Biochemist: What are the two proteins, and how does the starting design sit?

Structural biologist: The target is a Dabb family protein from a Planctomycetota bacterium.

Target sequence: MSLEPFHHIVLFRVREGITLERVRRAREALAALVETLPGVRDFTVTENIAKEHDGYKLALISSFEDKRAYDIFARHPESMAVLEEFMSEVAEDHLVVQGSGS

Starting minibinder: LEELKEEVIELMNEVWILYRELQKEDPDVTEEDWKEFKKEYKEAMRLVLEDTEESYKEAEEIFREKYDEIDRRLEEARARQ

Here is the predicted structure of the unmutated complex.
């Protein structure tokens, strides 16, 4: 039981030909859910503008008040459905970073 | 207590899913209706995060009532088709 902020970051390699509209729809669906969830400190889906990104062009960068708040988000059927669809259709590959700490 | 917590979280998730179905089937669901649902859902979710027997019982009442209301609206919308 950690009272520390919990961080969840995902870097995505994006398949060729994927449009910004597909990314926008996923971002909007997650934003609507995140708006209702308590304990979300930060939640951002952003383009990786670094020159050397090894194909990881998109990032989900989030932090939660603690692990419990993250677990509610992670287990929610809408977040699962949006991310599964995104993984199957948009992402070629992904890398997850998680940890507690301020 | 763990059993009640799991039931409430499951009910909470079912309410969200059912409302999203209502949005698809009932053209009378407005942007204002959606905003109000999100506000009410958020208030009930705070009880889940409090993580006490009392807060789970209160959350269960709220989510159960929401479920029943949405289910009735969905039945009415489908009957009009």
């Amino acid at each position: 039981m950690s009272l520390e902020p919990f961080h969840h970051i995902v870097l995505f390699r994006v398949r060729e030909g994927i449009t910004l509209e597909r990314v926008r729809r996923a971002r909007e669906a997650l934003a609507a859910l995140v708006e209702t969830l308590p304990g979300v400190r930060d939640f951002t889906v952003t383009e990786n503008i670094a020159k050397e990104h090894d194909g990881y062009k998109l990032a989900l960068i989030s932090s939660f008040e603690d692990k419990r708040a993250y677990d509610i988000f992670a287990r929610h059927p809408e977040s699962m459905a949006v991310l599964e669809e995104f993984m199957s259709e948009v992402a070629e590959d992904h890398l997850v970073v998680q940890g507690s700490g301020s | 207590l763990e059993e009640l917590k799991e039931e409430v979280i499951e009910l909470m998730n079912e309410v969200w899913i059912l409302y999203r179905e209502l949005q698809k089937e009932d053209p009378d669901v407005t942007e204002e209706d959606w905003k109000e649902f999100k506000k009410e859902y958020k208030e009930a979710m705070r009880l889940v995060l409090e993580d006490t027997e009392e807060s789970y019982k209160e959350a269960e009442e709220i989510f159960r009532e929401k479920y029943d209301e949405i289910d009735r609206r969905l039945e009415e919308a489908r009957a009009r088709q």

All structures and outcomes here are computed predictions, with no binding measured in an assay. The binder presents two helices. On helix 1, W16 lies against the target's T36, H76 and E78, while N13 and I17 meet its P77. On helix 2, M45, R46 and L49 gather around the target's P38. Salt bridges link the binder's E6, R20, K38 and D51 to the target's R75, E78, E35 and R68, respectively. This design is our first baseline.

Biochemist: What does K38E do on helix 2?

Structural biologist: It is predicted to be harmful. Lysine pairs with the target's E35 and rests on T36, whereas the mutant has no reliable pose. Facing one acid with another probably causes repulsion.

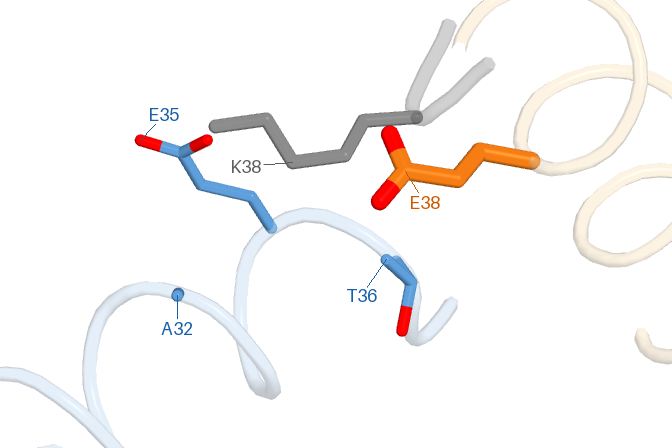
K38E near the target's E35 and T36, with the old side chain gray, the new one orange and target residues blue. The close-ups each come from a single predicted structure, whose polar contacts are dashed; the text goes by what most predictions agree on, which may be fewer bonds.

Biochemist: And K42M with V48T, on the same helix?

Structural biologist: The pair is predicted to be very harmful. K42 lies on the target's T36, and V48 only grazes its I72. The mutant cannot be placed confidently, so the cause is unclear.

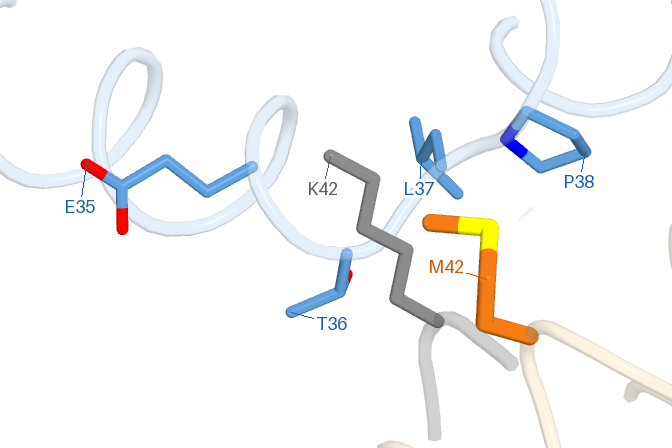
K42M beside target residues E35, T36, L37 and P38.

Biochemist: What about W16V on helix 1?

Structural biologist: That is predicted to be severely harmful, leaving no dependable pose. Tryptophan spans the target's T36, H76 and E78 and hydrogen bonds to E78. Valine presumably cannot cover that surface, and its side chain has no hydrogen bond donor.

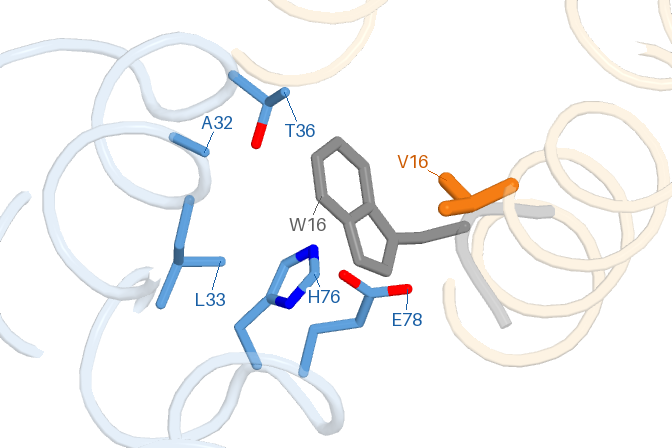
W16V with the target's T36, H76 and E78.

Biochemist: Suppose K42P, R46E, L49K and D51E come together.

Structural biologist: They are predicted to be very harmful, and the pose becomes uncertain. The original residues meet the target's T36, P38, A69, I72 and R68. Proline may disrupt helix 2, and lysine brings charge to a nonpolar patch, but neither effect is isolated.

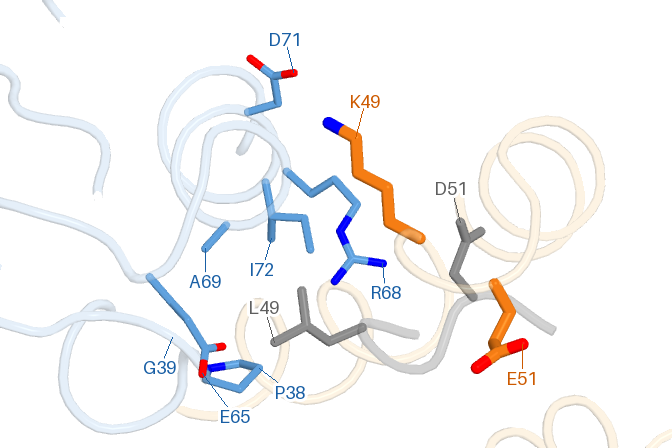
L49K and D51E, laid onto the earlier design's pose, near the target's P38, R68 and I72.

Biochemist: And D51E alone, in the loop?

Structural biologist: It is predicted to be harmless, with no real gain, so the baseline stays. Glutamate keeps the salt bridge to the target's R68 and also leans against it. Either acid seems to serve, which points to the other edits in the previous mutant.

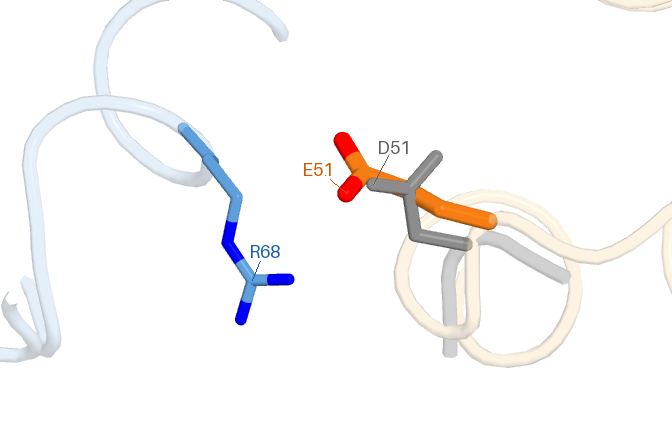
D51E next to the target's R68.

Biochemist: How does M45L fare on helix 2?

Structural biologist: It is predicted to be helpful and joins the baseline. Methionine touches the target's P38, while leucine reaches both P38 and I72, probably filling that nonpolar space better. The binder's L49 also gains contact with the target's R68. The improvement comes despite losing the K38 salt bridge and a hydrogen bond from the binder's Y41 to the target's H76.

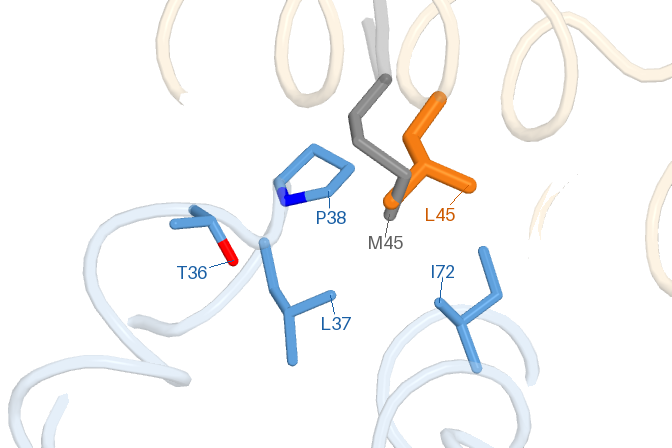
M45L with the target's P38 and I72.

Biochemist: What of I17L with L49I, one on each helix?

Structural biologist: These swaps are predicted to be harmful. L17 still meets the target's P77. I49 retains P38, A69, I72 and a backbone hydrogen bond to R68, but stops packing against R68. Branching nearer the backbone may fit less well, though I17L could contribute.

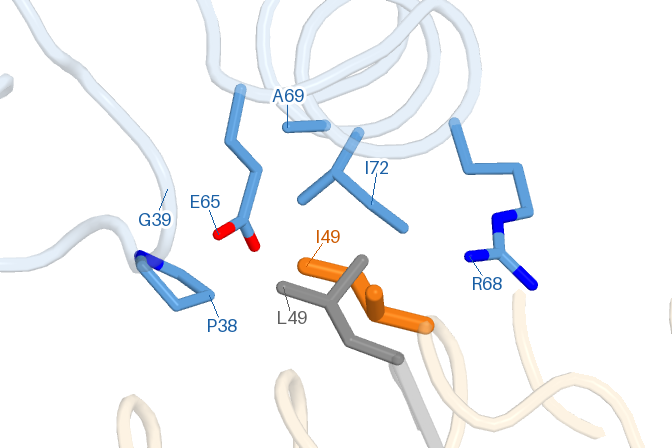
L49I among the target's P38, R68, A69 and I72.

Biochemist: And L49N by itself?

Structural biologist: This one is predicted to be very harmful. Leucine nestles among the target's P38, R68, A69 and I72, whereas asparagine only brushes P38 and I72. The binder's N13 also loses its hydrogen bond to the target's R75 backbone. A polar amide seems a poor substitute on this largely hydrophobic patch.

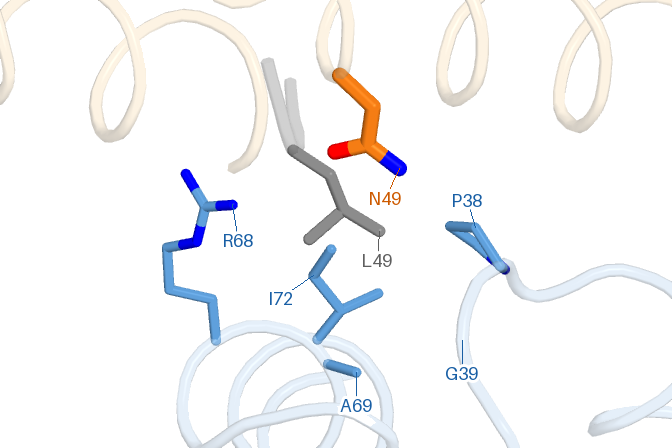
L49N near the target's P38, A69 and I72.

Biochemist: What happens with K42V and L49E?

Structural biologist: Together they are predicted to be severely harmful, and no trustworthy pose emerges. Baseline K42 runs along the target's T36, L37 and P38. Valine is shorter, and glutamate puts charge into leucine's patch, so either could matter.

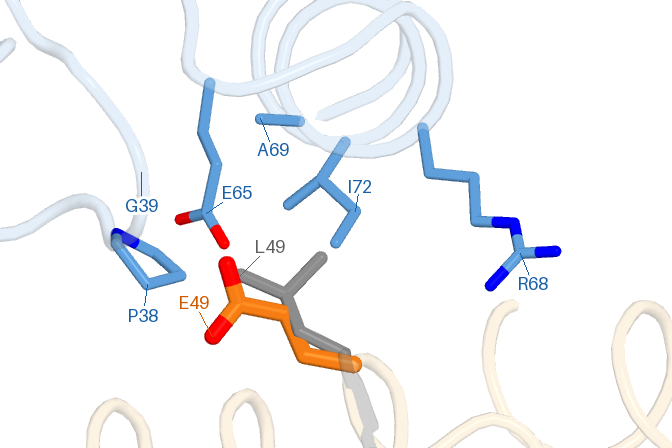
L49E with the target's P38, E65, R68 and I72.

Biochemist: Take K5F, I9V, D51F and Y67F together.

Structural biologist: The set is predicted to be helpful, and all are carried forward. On helix 1, K5 has no stable contact, but phenylalanine settles on the target's R68 and I72. V9 gives up packing on R75 and just grazes I72. F51 keeps contact with R68 without the salt bridge, and position 67, on helix 3, stays off the target. The binder's Y41 regains its hydrogen bond to H76. The added nonpolar contact from F5 is a plausible cause, though untested alone.

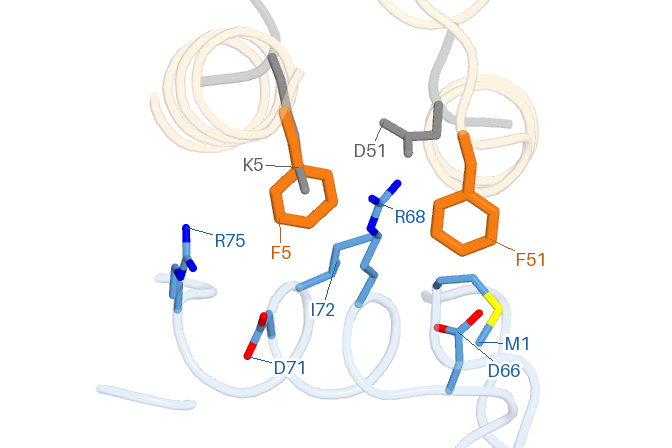
D51F and K5F near the target's D66, R68 and I72.

Biochemist: What about I17L, R20L and L49E?

Structural biologist: This mutant is predicted to be very harmful. L17 stays on the target's P77, but L20 forfeits the salt bridge to E78. E49 keeps P38 and hydrogen bonds to the G39 backbone, yet leaves R68, A69 and I72 and approaches the target's E65. Lost packing and like charges probably both hurt.

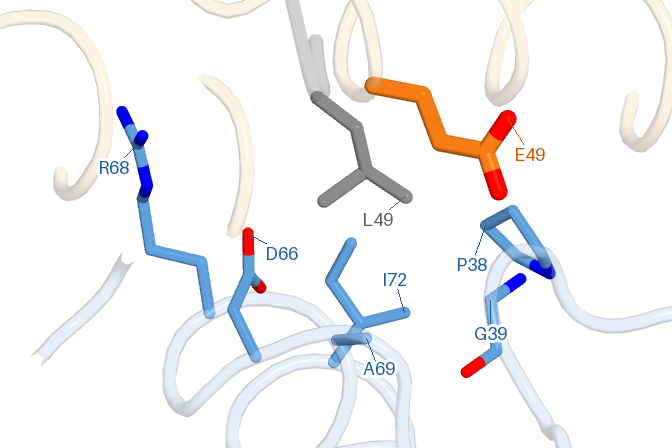
L49E beside the target's P38, G39 and A69.

Biochemist: And F5S, K38R and Y41S?

Structural biologist: They are predicted to be harmful. Arginine rests on the target's T36 as lysine does, but S5 loses R68 and I72, and S41 loses both packing and hydrogen bonding with H76. The serines are probably too short to replace the rings.

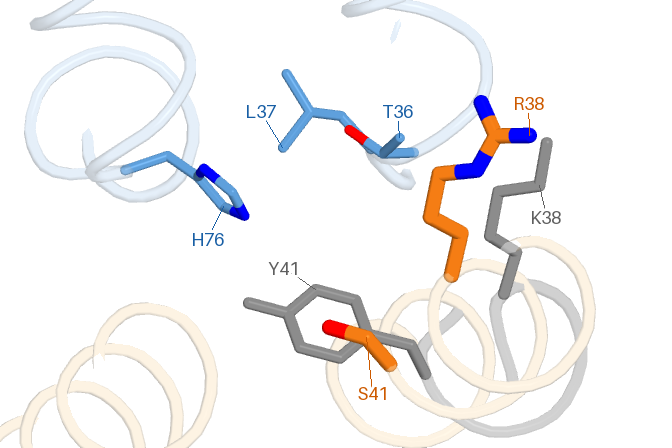
K38R and Y41S with the target's T36, L37 and H76.

Biochemist: How do E6D and M12S on helix 1 fare with R46T on helix 2?

Structural biologist: The combination is predicted to be helpful and becomes the baseline. D6 preserves the salt bridge to the target's R75, and position 12 has no lasting contact either way. T46 gives up arginine's salt bridge to E65 and most of its contact with P38. These contacts do not explain the gain.

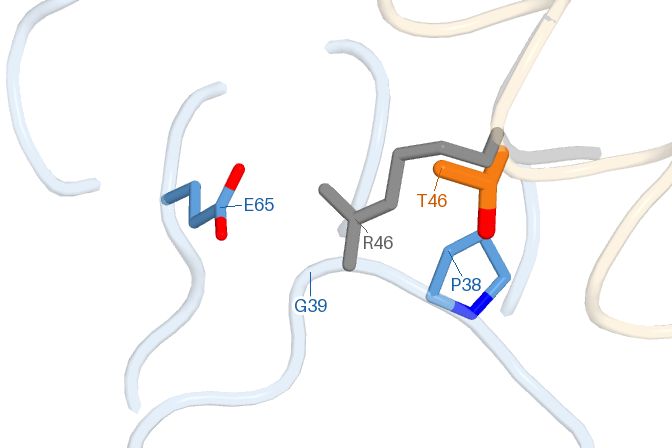
R46T near the target's P38, G39 and E65.

Biochemist: What about E14K on helix 1 with F51Q in the loop?

Structural biologist: This pair is predicted to be helpful, so both enter the baseline. Neither residue at position 14 holds the target. Glutamine keeps phenylalanine's contact with the target's R68 and adds a hydrogen bond to D66. An amide may suit these charged neighbours, although E14K could act indirectly.

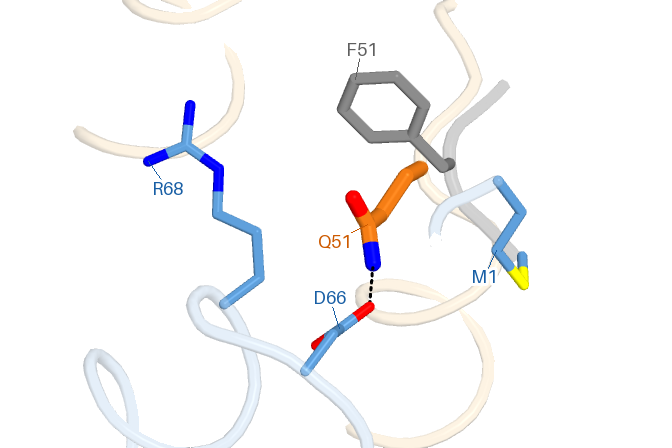
F51Q with the target's D66 and R68.

Biochemist: And F5E with L49F?

Structural biologist: They are predicted to be very harmful. Baseline F5 now covers the target's R68, D71 and I72. Glutamate forms a salt bridge with R68 but abandons the other two, and the binder's D6 loses its bridge to R75. F49 keeps P38, A69 and I72 but slips off R68. The new charge pairing apparently cannot offset these losses.

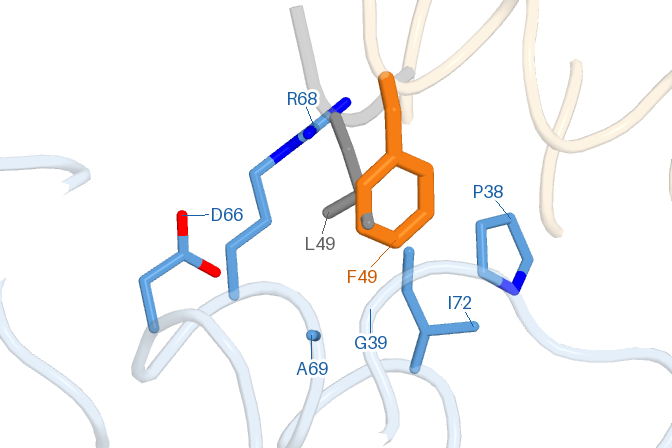
L49F among the target's P38, R68, A69 and I72.

Biochemist: What do F5M and Y41Q do?

Structural biologist: These too are predicted to be very harmful. M5 reaches only the target's R68, and Q41 leaves H76 for a glancing contact with T36. The binder's L49 also loses the target's I72. Flexible chains may replace broad, flat rings poorly at either position.

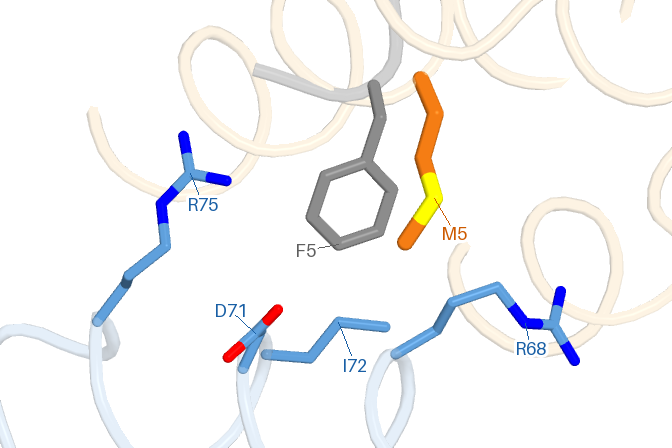
F5M near the target's R68, D71 and I72.

Biochemist: Consider F5K, V9L and K66Q.

Structural biologist: The trio is predicted to be severely harmful. K5 loses all steady contact, L9 skims the target's I72 and R75 just as valine does, and position 66 on helix 3 stays clear. The binder's Q51 also loses its hydrogen bond to the target's D66. Replacing the ring with a positive charge near R68 is the likeliest cause.

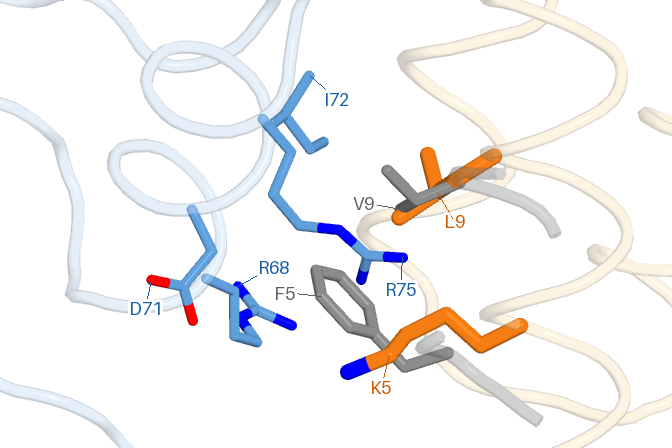
F5K and V9L with the target's R68, I72 and R75.

Biochemist: And tyrosines, F5Y with L49Y?

Structural biologist: That is predicted to be very harmful. Y5 trades its packing for a hydrogen bond to the target's D71. Y49 touches P38, D66 and A69 but leaves R68 and I72. Both let go of I72, suggesting that being aromatic is not enough.

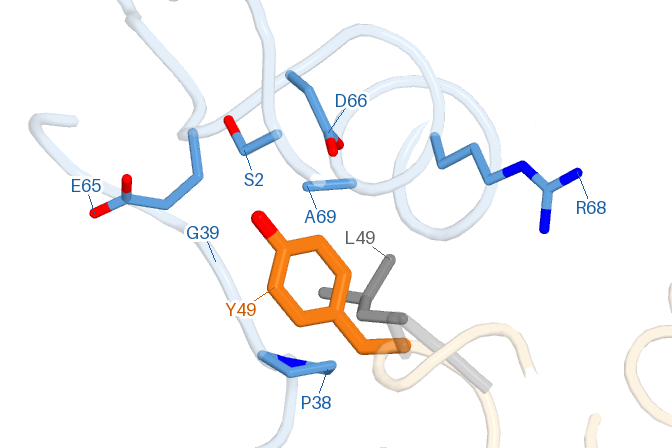
L49Y beside the target's P38, D66 and A69.

Biochemist: What about E2Q and I17E on helix 1, with L45I?

Structural biologist: The mutant is predicted to be harmful. Q2 loses a faint contact with the target's R68, E17 still lies on P77, and I45 still meets P38 and I72. Elsewhere, the binder's Y41, K42 and L49 each shed some packing. Charge against proline or isoleucine's different shape might be responsible, but the contacts do not settle it.

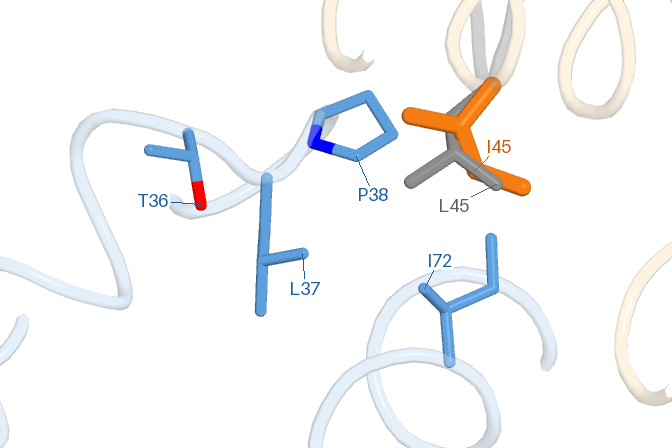
L45I with the target's P38 and I72.

Biochemist: Which design comes out best?

Structural biologist: The baseline carrying K5F, E6D, I9V, M12S, E14K, M45L, R46T, Y67F and Q51 in place of D51. It is predicted to be far better than the start, with a confidently modelled interface.

Final sequence: LEELFDEVVELSNKVWILYRELQKEDPDVTEEDWKEFKKEYKEALTLVLEQTEESYKEAEEIFREKFDEIDRRLEEARARQ

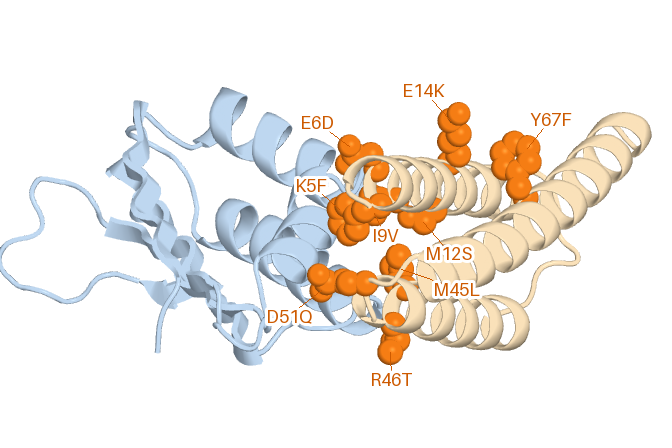
The whole final complex, with the target pale blue, the binder pale orange and side chains that differ from the start as orange spheres.

Biochemist: So what does this target want from a binder?

Structural biologist: The predictions favor leucines at binder positions 45 and 49 over the target's P38 and I72, and tryptophan at 16 across its T36, H76 and E78. Single edits support those choices. Combined edits also point to phenylalanine at 5 against R68, D71 and I72, and tyrosine at 41 against H76.

Around that core, the favored design has an acid at 6 for the target's R75, N13 and I17 on its P77, lysines at 38 and 42 along its T36, and glutamine at 51 for its D66 and R68. The predictions discourage an acid at 38, shrinking W16, replacing F5 or Y41, and polar, charged or bulkier residues at 49. Here, close nonpolar fit appears to count for more than extra salt bridges.